# Shaping a minibinder against a Tepidibacillus nucleotidase

A phenylalanine on a loop of the target, a nucleotidase from Tepidibacillus, offered its aromatic ring to all three helices of an 88-residue minibinder.

Target sequence: MEREFTLGIDIDGTVTDPFTFIPHLNQYFKQNFKMEDITTYDILKIYHITEEEYEKWHSKYGASVYQNAPLAKDAKEVLLDLQKNYRLIYITARSEEYREPTMKWFESNQIPFDRVVMTGNAFKCDQAIKYQVDLFLEDHYDAARTMGQKLQIPILLFDTPYNQGQLPNNVIRIHSWKEAKRIIDQYAQNKRLRKNP

Starting binder: MSAYLFARFWNKFNEDLDEIAEESGGNYDEDFLDELFSRLDDKAEELWEKYKESLKNGEDKKEAAEKFKKELEEYAEKLKDEFKERIQ

Structure prediction before any mutation:
């Protein structure tokens, strides 16, 4: 049985297009920022808005944005392949109140999953341990660095303009879902061989 | 607090530590930095459990969230002060 190897998978910016929010924020805040303009995770600074203004927008439109988020390039095709051999545990900081639009997103896009865990915060290490995650995929620099140090598993960090920086040895910067698949398959194979020499 | 604002908090903490290191000549101890991030993560998880319990006990959601944020920010400032002290 190949499904003993478990993937931890972030949703926002990992399986969804990392710039999902930008057209919506542009429309609401009357801006025209493009992907190349988003060179920091601090979009409040880019948009010159407060946390209160962001939360007002998010509380009004977040459900719709989540439900209709575009897929990241090649994510669906690669995830369909990965599910054949691996458990797919999505661990997202989205709060439980957004479960319905999130699950509708998975359903309408036919994205495979074994479990969707909604933390309501940024604390993914305890859930990754609970579900015995062997490898984690992320787009957020600090989350990837922290998980890499605490979990001692490979962390695949999708390269974006907003997540540049030095990384621990077990955090591997990647540039596509196809590259992610190659690394996952190789790591899973090597782990299987060490277990069954 | 939304997923984005949680993630932004961590990003800003990292940026603040980088700025402190640069002001002290760019010299830093990567192991100590990793320890600080780990301690902040542990504290945030502790504070989050407290807030979940507060909501279970019927406390106002907005007030509980503001207390969580304030206590986390205070702890982050403590860690930044420890970093400044270490690298001087």
């Amino acid at each position: 049985m190949e499904r003993e190897f478990t993937l931890g998978i972030d949703i926002d910016g990992t399986v969804t297009d990392p710039f999902t929010f930008i057209p919506h924020l542009n429309q609401y805040f009357k801006q025209n920022f493009k992907m190349e303009d988003i060179t920091t995770y601090d979009i409040l600074k880019i948009y010159h808005i407060t946390e209160e203004e962001y939360e007002k927008w998010h509380s009004k439109y977040g459900a719709s944005v989540y439900q209709n988020a575009p897929l990241a390039k090649d994510a669906k095709e690669v995830l369909l392949d990965l599910q054949k051999n691996y458990r797919l545990i999505y661990i997202t900081a989205r709060s439980e109140e957004y479960r319905e639009p999130t699950m509708k997103w998975f359903e309408s896009n036919q994205i495979p999953f074994d479990r969707v865990v909604m933390t309501g915060n940024a604390f993914k290490c305890d859930q990754a341990i609970k579900y015995q995650v062997d490898l984690f995929l992320e787009d957020h620099y600090d989350a990837a660095r922290t998980m890499g140090q605490k979990l001692q598993i490979p962390i695949l960090l999708f390269d974006t303009p907003y997540n540049q920086g030095q990384l621990p040895n077990n955090v591997i910067r990647i540039h596509s879902w196809k590259e992610a698949k190659r690394i996952i398959d190789q790591y899973a194979q090597n782990k299987r061989l060490r277990k069954n020499p | 607090m939304s997923a984005y604002l949680f993630a932004r908090f961590w990003n800003k903490f990292n940026e603040d530590l980088d700025e402190i290191a640069e002001e002290s000549g760019g010299n830093y101890d990567e192991d100590f930095l990793d320890e600080l991030f780990s301690r902040l993560d542990d504290k945030a998880e502790e504070l989050w459990e407290k807030y979940k319990e507060s909501l279970k006990n019927g406390e106002d959601k907005k007030e509980a969230a503001e207390k969580f944020k304030k206590e986390l920010e205070e702890y982050a400032e403590k860690l930044k002060d420890e970093f400044k002290e270490r690298i001087q």

That ring was the target's F123. The binder's first helix also lay against the target's Y41, L44 and Y54, while its second reached the target's R145 and K150. All structures and binding effects here were computed, not measured, and may be mistaken. Each step changed the baseline, meaning the best design so far.

## 1. Positions 30 and 34

In helix 2, the binder received E to Q at position 30 and D to E at position 34. The former had grazed the target's Q166, the latter its R145 and Q149. With these changes, it was predicted to bind no differently, and the baseline stood. Binder E34 settled against target Q149 and binder Q30 brushed target R145, apparently to little effect.

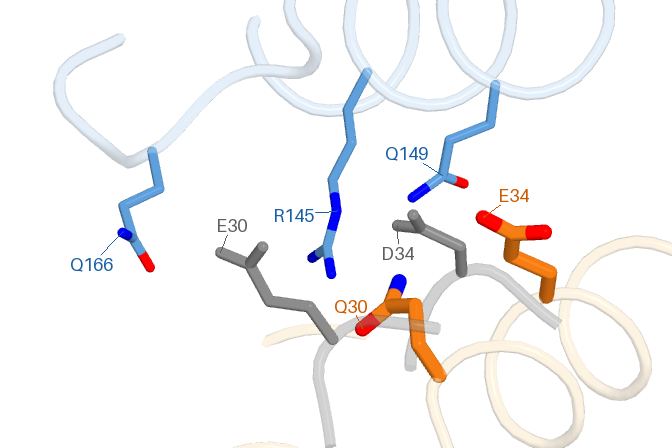
The changes at positions 30 and 34, with old side chains gray, new ones orange, and target R145, Q149 and Q166 blue. Each close-up shows one of several predicted models, with close polar atoms joined by dashes; the text goes by what most predictions agree on, which may be fewer bonds.

## 2. Positions 15 and 42

Next came E to Q at position 15, which had skimmed target T40, and D to E at position 42, which had formed a salt bridge with target K150. According to the structural model, binding decreased. Position 15 kept its faint contact, but the longer acid at 42 lost the bridge, suggesting that a charge's placement mattered as well as its sign.

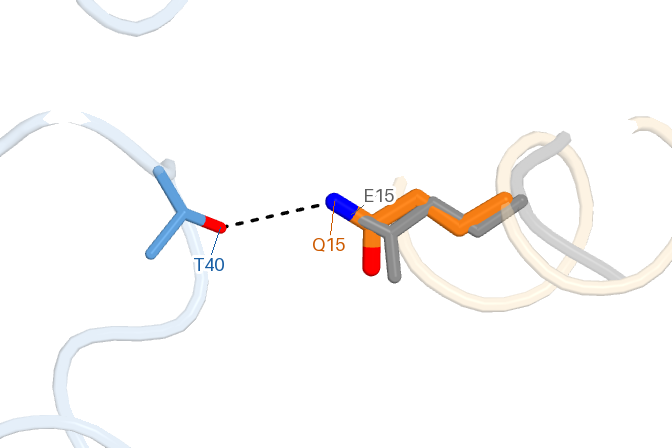
E to Q at position 15, with target T40.

## 3. Positions 5 and 41

This step made L to Y at position 5, nestled among target L44, E51, Y54 and E55, and D to A at position 41, against target T146. Once both were made, the predicted interaction was severely undermined. No reliable bound arrangement emerged, so crowding by the larger tyrosine remained only a guess.

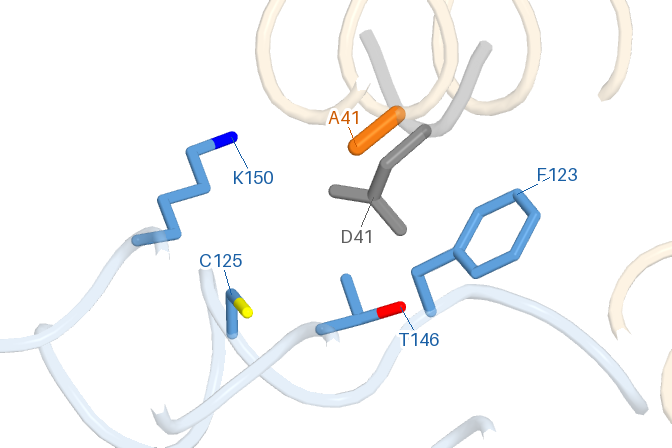
D to A at position 41, with target F123, C125, T146 and K150.

## 4. Positions 4 and 6

Y to F at position 4 came with F to L at position 6. The tyrosine had hydrogen-bonded to the backbone of target Y41 and I43, and position 6 had touched target N121. Predicted binding dropped sharply, and the binder could not be placed with confidence. Losing the tyrosine's hydroxyl was a plausible cause, though neither change was tested alone.

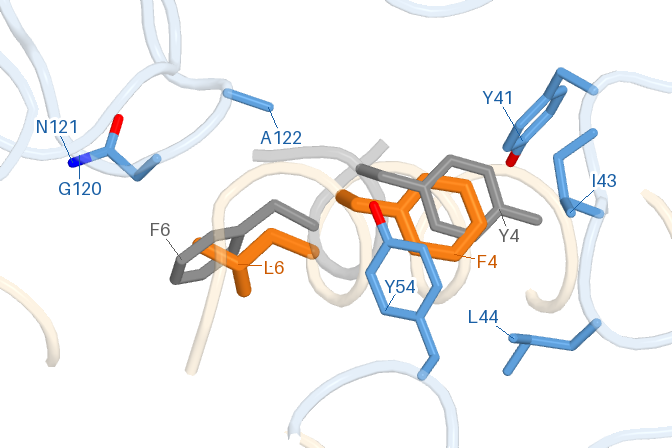
The changes at positions 4 and 6, with target Y41, I43, L44, Y54 and N121.

## 5. Positions 11 and 12

Helix 1 received N to S at position 11 and K to R at position 12. The asparagine had touched target Y41 and made a backbone hydrogen bond with target D142; the lysine had no steady partner. The pair outperformed the baseline in the prediction and was carried forward.

Binder S11 added hydrogen bonds to target H140 and D142. Binder R12 formed a salt bridge with target D42, despite nearing the target's positive K45. Either the compact hydroxyl or the far-reaching arginine could have supplied the gain.

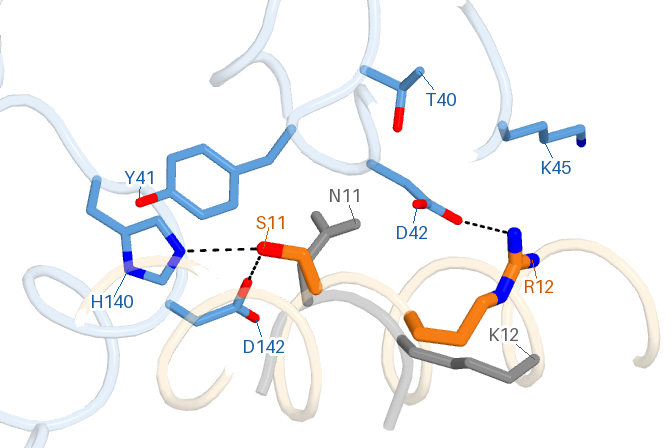
The changes at positions 11 and 12, with target Y41, D42, K45, H140 and D142.

## 6. Positions 9 and 69

F to H at position 9, which lacked a steady contact, accompanied K to L at position 69, which had formed a salt bridge from helix 3 to target E51. The pair appeared beneficial to modelled binding and entered the baseline.

Binder H9 now hydrogen-bonded to target E51, which the leucine left alone, and binder N14 gained a hydrogen bond to target D142. These new polar contacts may have outweighed the lost bridge.

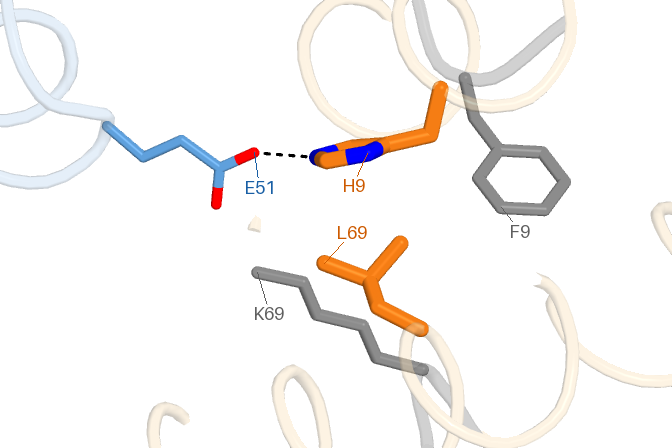
The changes at positions 9 and 69, with target E51.

## 7. Positions 4 and 6

Y to H at position 4 replaced the ring bonded to the target's backbone, and F to M at position 6 replaced one now resting on target F123. So changed, the binder was expected to bind about as well, and the baseline stayed. Binder H4 kept the bond to target Y41, though not I43, and the methionine still met target F123. A ring able to donate a hydrogen bond seemed sufficient at position 4.

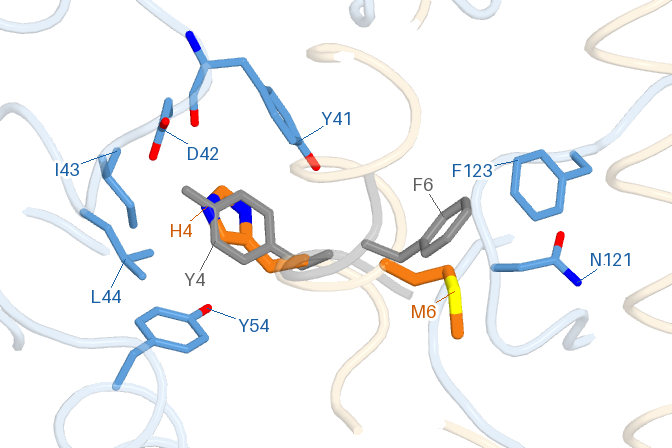
The changes at positions 4 and 6, with target Y41, I43, Y54 and F123.

## 8. Position 48

W to F at position 48 altered a helix 2 residue lying against target F123. According to the model, binding was essentially unaffected, and the change was not kept. The smaller ring met target G120 and N121 instead, perhaps an even trade.

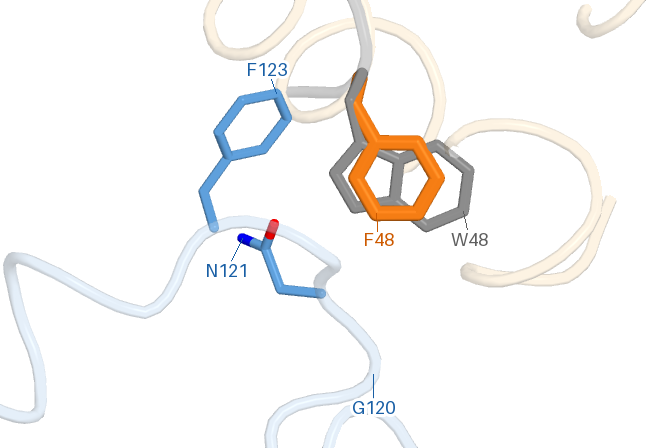
W to F at position 48, with target G120, N121 and F123.

## 9. Positions 10 and 14

W to R at position 10 was paired with N to Y at position 14. The tryptophan had pressed on target F123 and D142, and the asparagine had hydrogen-bonded to target D142 and R145. With both in place, the computed interaction was greatly weakened.

Binder R10 hardly reached the target, while binder Y14 traded the old hydrogen bonds for one to target T146. Lost aromatic packing and lost polar contacts could both have contributed.

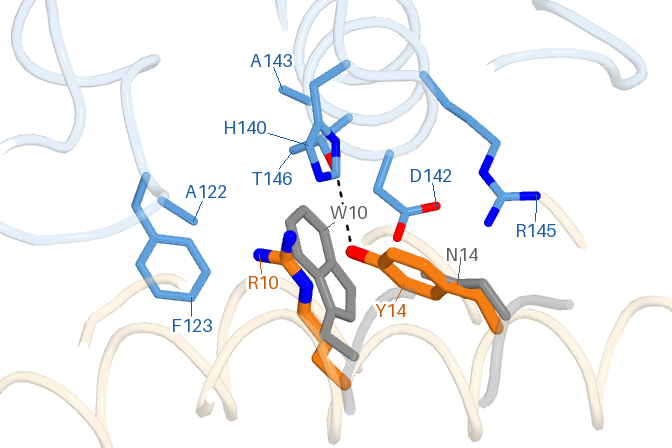
The changes at positions 10 and 14, with target F123, D142, R145 and T146.

## 10. Position 4

Y to R at position 4 replaced the ring seated among target Y41, I43, L44 and Y54. Predicted binding fell steeply. The arginine held only target Y54 and lost both backbone hydrogen bonds. Set beside histidine, it suggested that a donor had to be held in the right place, which a flexible chain did poorly.

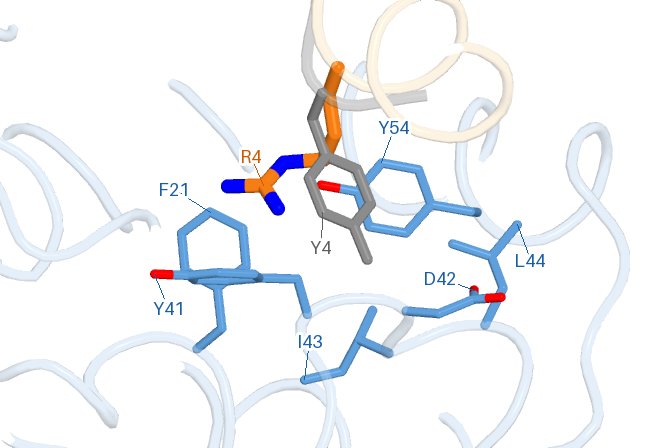
Y to R at position 4, with target Y41, I43, L44 and Y54.

## 11. Positions 14 and 28

N to W at position 14, the partner of target D142 and R145, came with Y to T at position 28, a loop residue grazing target Q166. The pair underperformed the baseline in the prediction. Binder W14 lay against target Y141 and D142 but lost the bond to R145, and the threonine found no steady partner. Bulk seemed a poor substitute for asparagine's polar contacts.

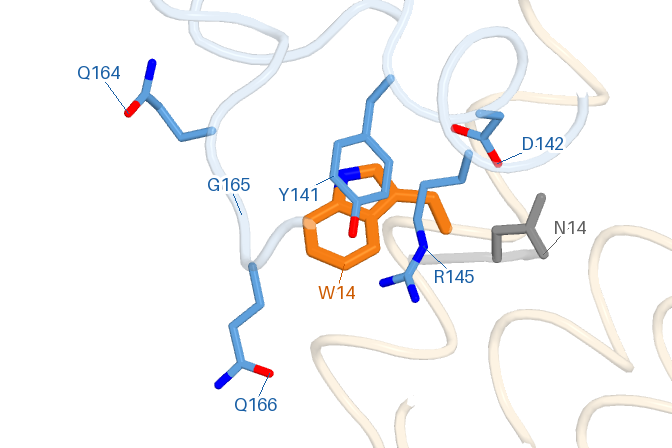
N to W at position 14, with target Y141, D142 and R145.

## 12. Positions 10 and 44

W to Y at position 10 and A to L at position 44 altered two neighbors of target F123. They appeared strongly detrimental to modelled binding. Both still touched that ring, and the tyrosine hydrogen-bonded to target T146, but binder N14 and D41 lost their bonds to target R145. Reshaping the packing may have displaced these nearby contacts.

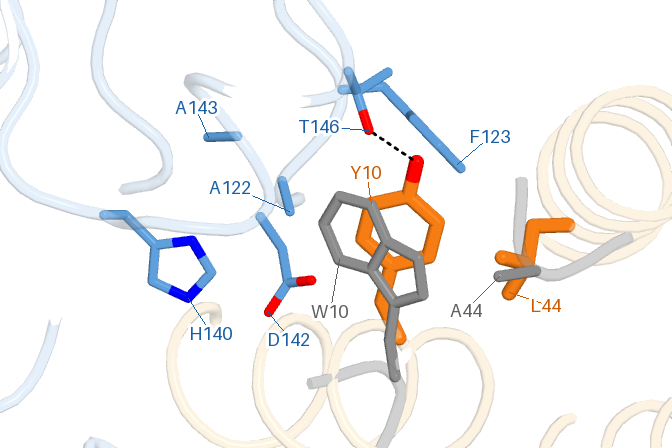
The changes at positions 10 and 44, with target F123, D142 and T146.

## 13. Position 9

H to Y at position 9 exchanged a hydrogen-bond partner of target E51. Given this change, the binder was expected to bind worse. The tyrosine kept that bond and added packing, while binder N14 eased away from target D142. The contacts did not clearly explain the loss.

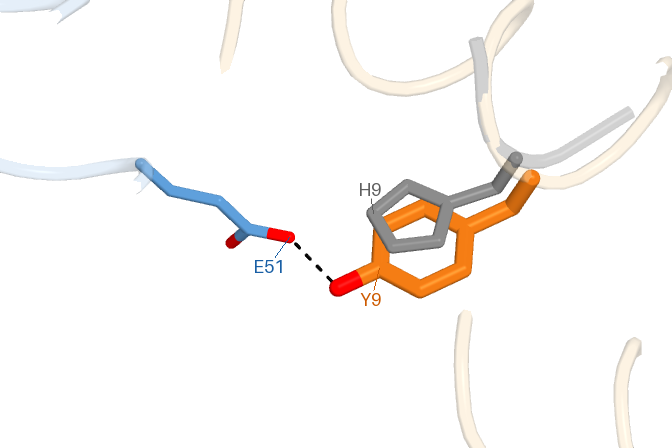
H to Y at position 9, with target E51.

## 14. Positions 5 and 44

L to M at position 5, among target L44, E51, Y54 and E55, joined A to P at position 44, beside target F123. The structural model indicated decreased binding. Both residues kept their partners. Proline lacks the backbone hydrogen that helices rely on, so it may have strained helix 2, where binder F37 lost contact with target R145.

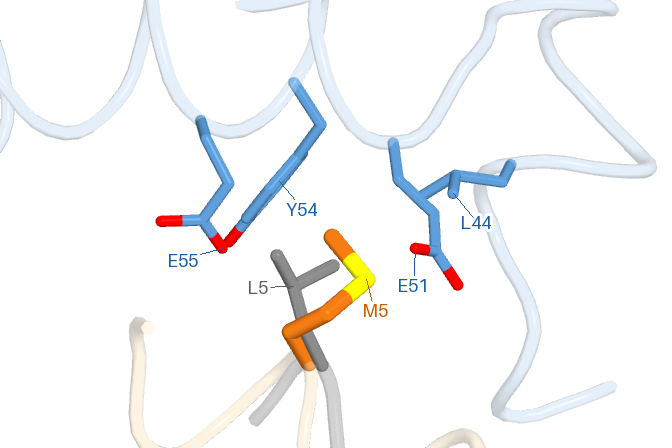
L to M at position 5, with target L44, E51, Y54 and E55.

## 15. Positions 9 and 15

H to L at position 9, bonded to target E51, came with E to M at position 15, lightly touching target T40. Once they were made, the predicted interaction was badly undermined, leaving no dependable bound structure. Leucine's side chain could not hydrogen-bond, but neither could the original phenylalanine's, so that was at best a partial explanation.

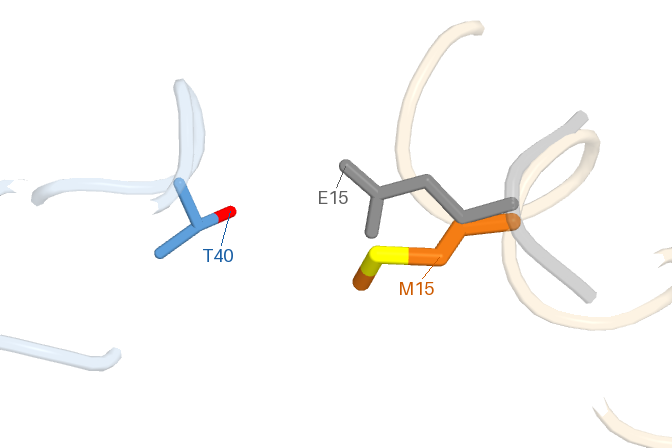
E to M at position 15, with target T40.

## 16. Positions 14 and 18

This step made N to E at position 14, bonded to target D142 and R145, and D to S at position 18, grazing target Y141. Computed binding dropped a long way. Binder E14 formed a salt bridge with target R145, which the serine only brushed, but also sat near the target's negative D142. Repulsion may have outweighed the bridge.

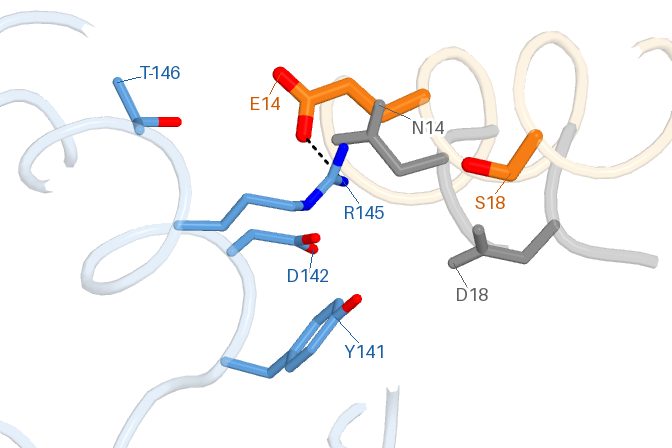
The changes at positions 14 and 18, with target Y141, D142 and R145.

## 17. Positions 10 and 18

W to D at position 10, against target F123 and D142, accompanied D to V at position 18, at the edge of target Y141. In the prediction, the pair fell far short of the baseline. Neither new residue held a steady contact. A short acid was probably ill suited to a spot between an aromatic ring and another acid.

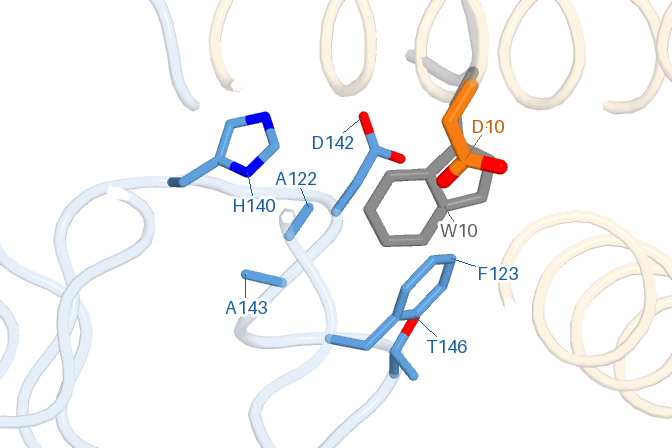
W to D at position 10, with target F123, H140 and D142.

## 18. Position 37

F to L at position 37 changed a helix 2 residue resting on target R145. It appeared highly beneficial to modelled binding and was kept. The leucine retained that contact, while the binder's distant S2 gained target H58 and its A3 gained target A93 and G120. The smaller side chain may have let the whole binder settle, although other contacts were lost and the size of the gain was not clearly explained.

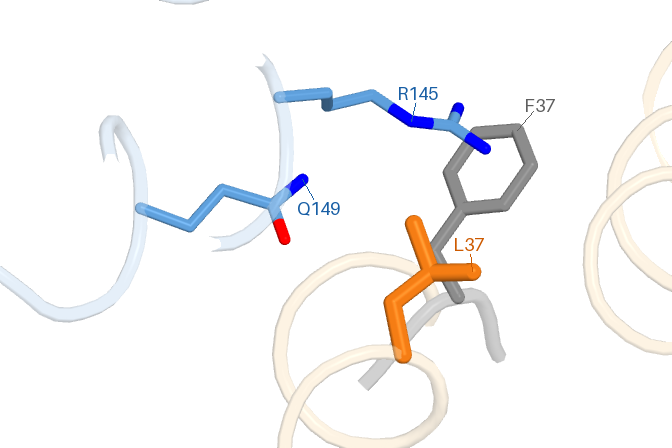
F to L at position 37, with target R145 and Q149.

## The resulting design

The best design carried F to H at position 9, N to S at 11, K to R at 12, F to L at 37 and K to L at 69. It was predicted to bind far better than the start, with a confidently modelled interface.

Final binder: MSAYLFARHWSRFNEDLDEIAEESGGNYDEDFLDELLSRLDDKAEELWEKYKESLKNGEDKKEAAEKFLKELEEYAEKLKDEFKERIQ

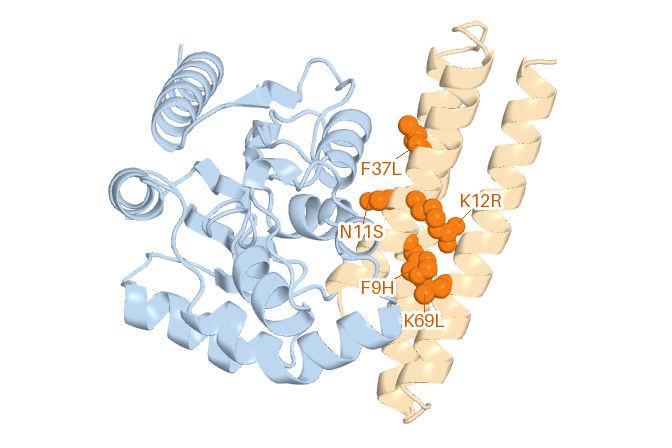
The final complex, with the target pale blue, the binder pale orange and the changed side chains as orange spheres.

## What this target wanted

The predictions favored two anchors on binder helix 1: a tyrosine or histidine at position 4, hydrogen-bonding to the target's backbone, and tryptophan at 10, against target F123. Around them, they favored leucine at 5, histidine at 9 facing target E51, serine at 11 together with arginine at 12, and a neutral asparagine at 14 beside target D142. On helix 2, they preferred leucine at 37, aspartate at 42 and alanine at 44, and accepted tryptophan or phenylalanine at 48.

Single changes argued against arginine at 4 and tyrosine at 9. Paired changes, with less certain blame, warned against tyrosine at 5, removing the hydrogen-bond donor at 4, replacing the tryptophan at 10, bulk or negative charge at 14, and leucine or proline at 44.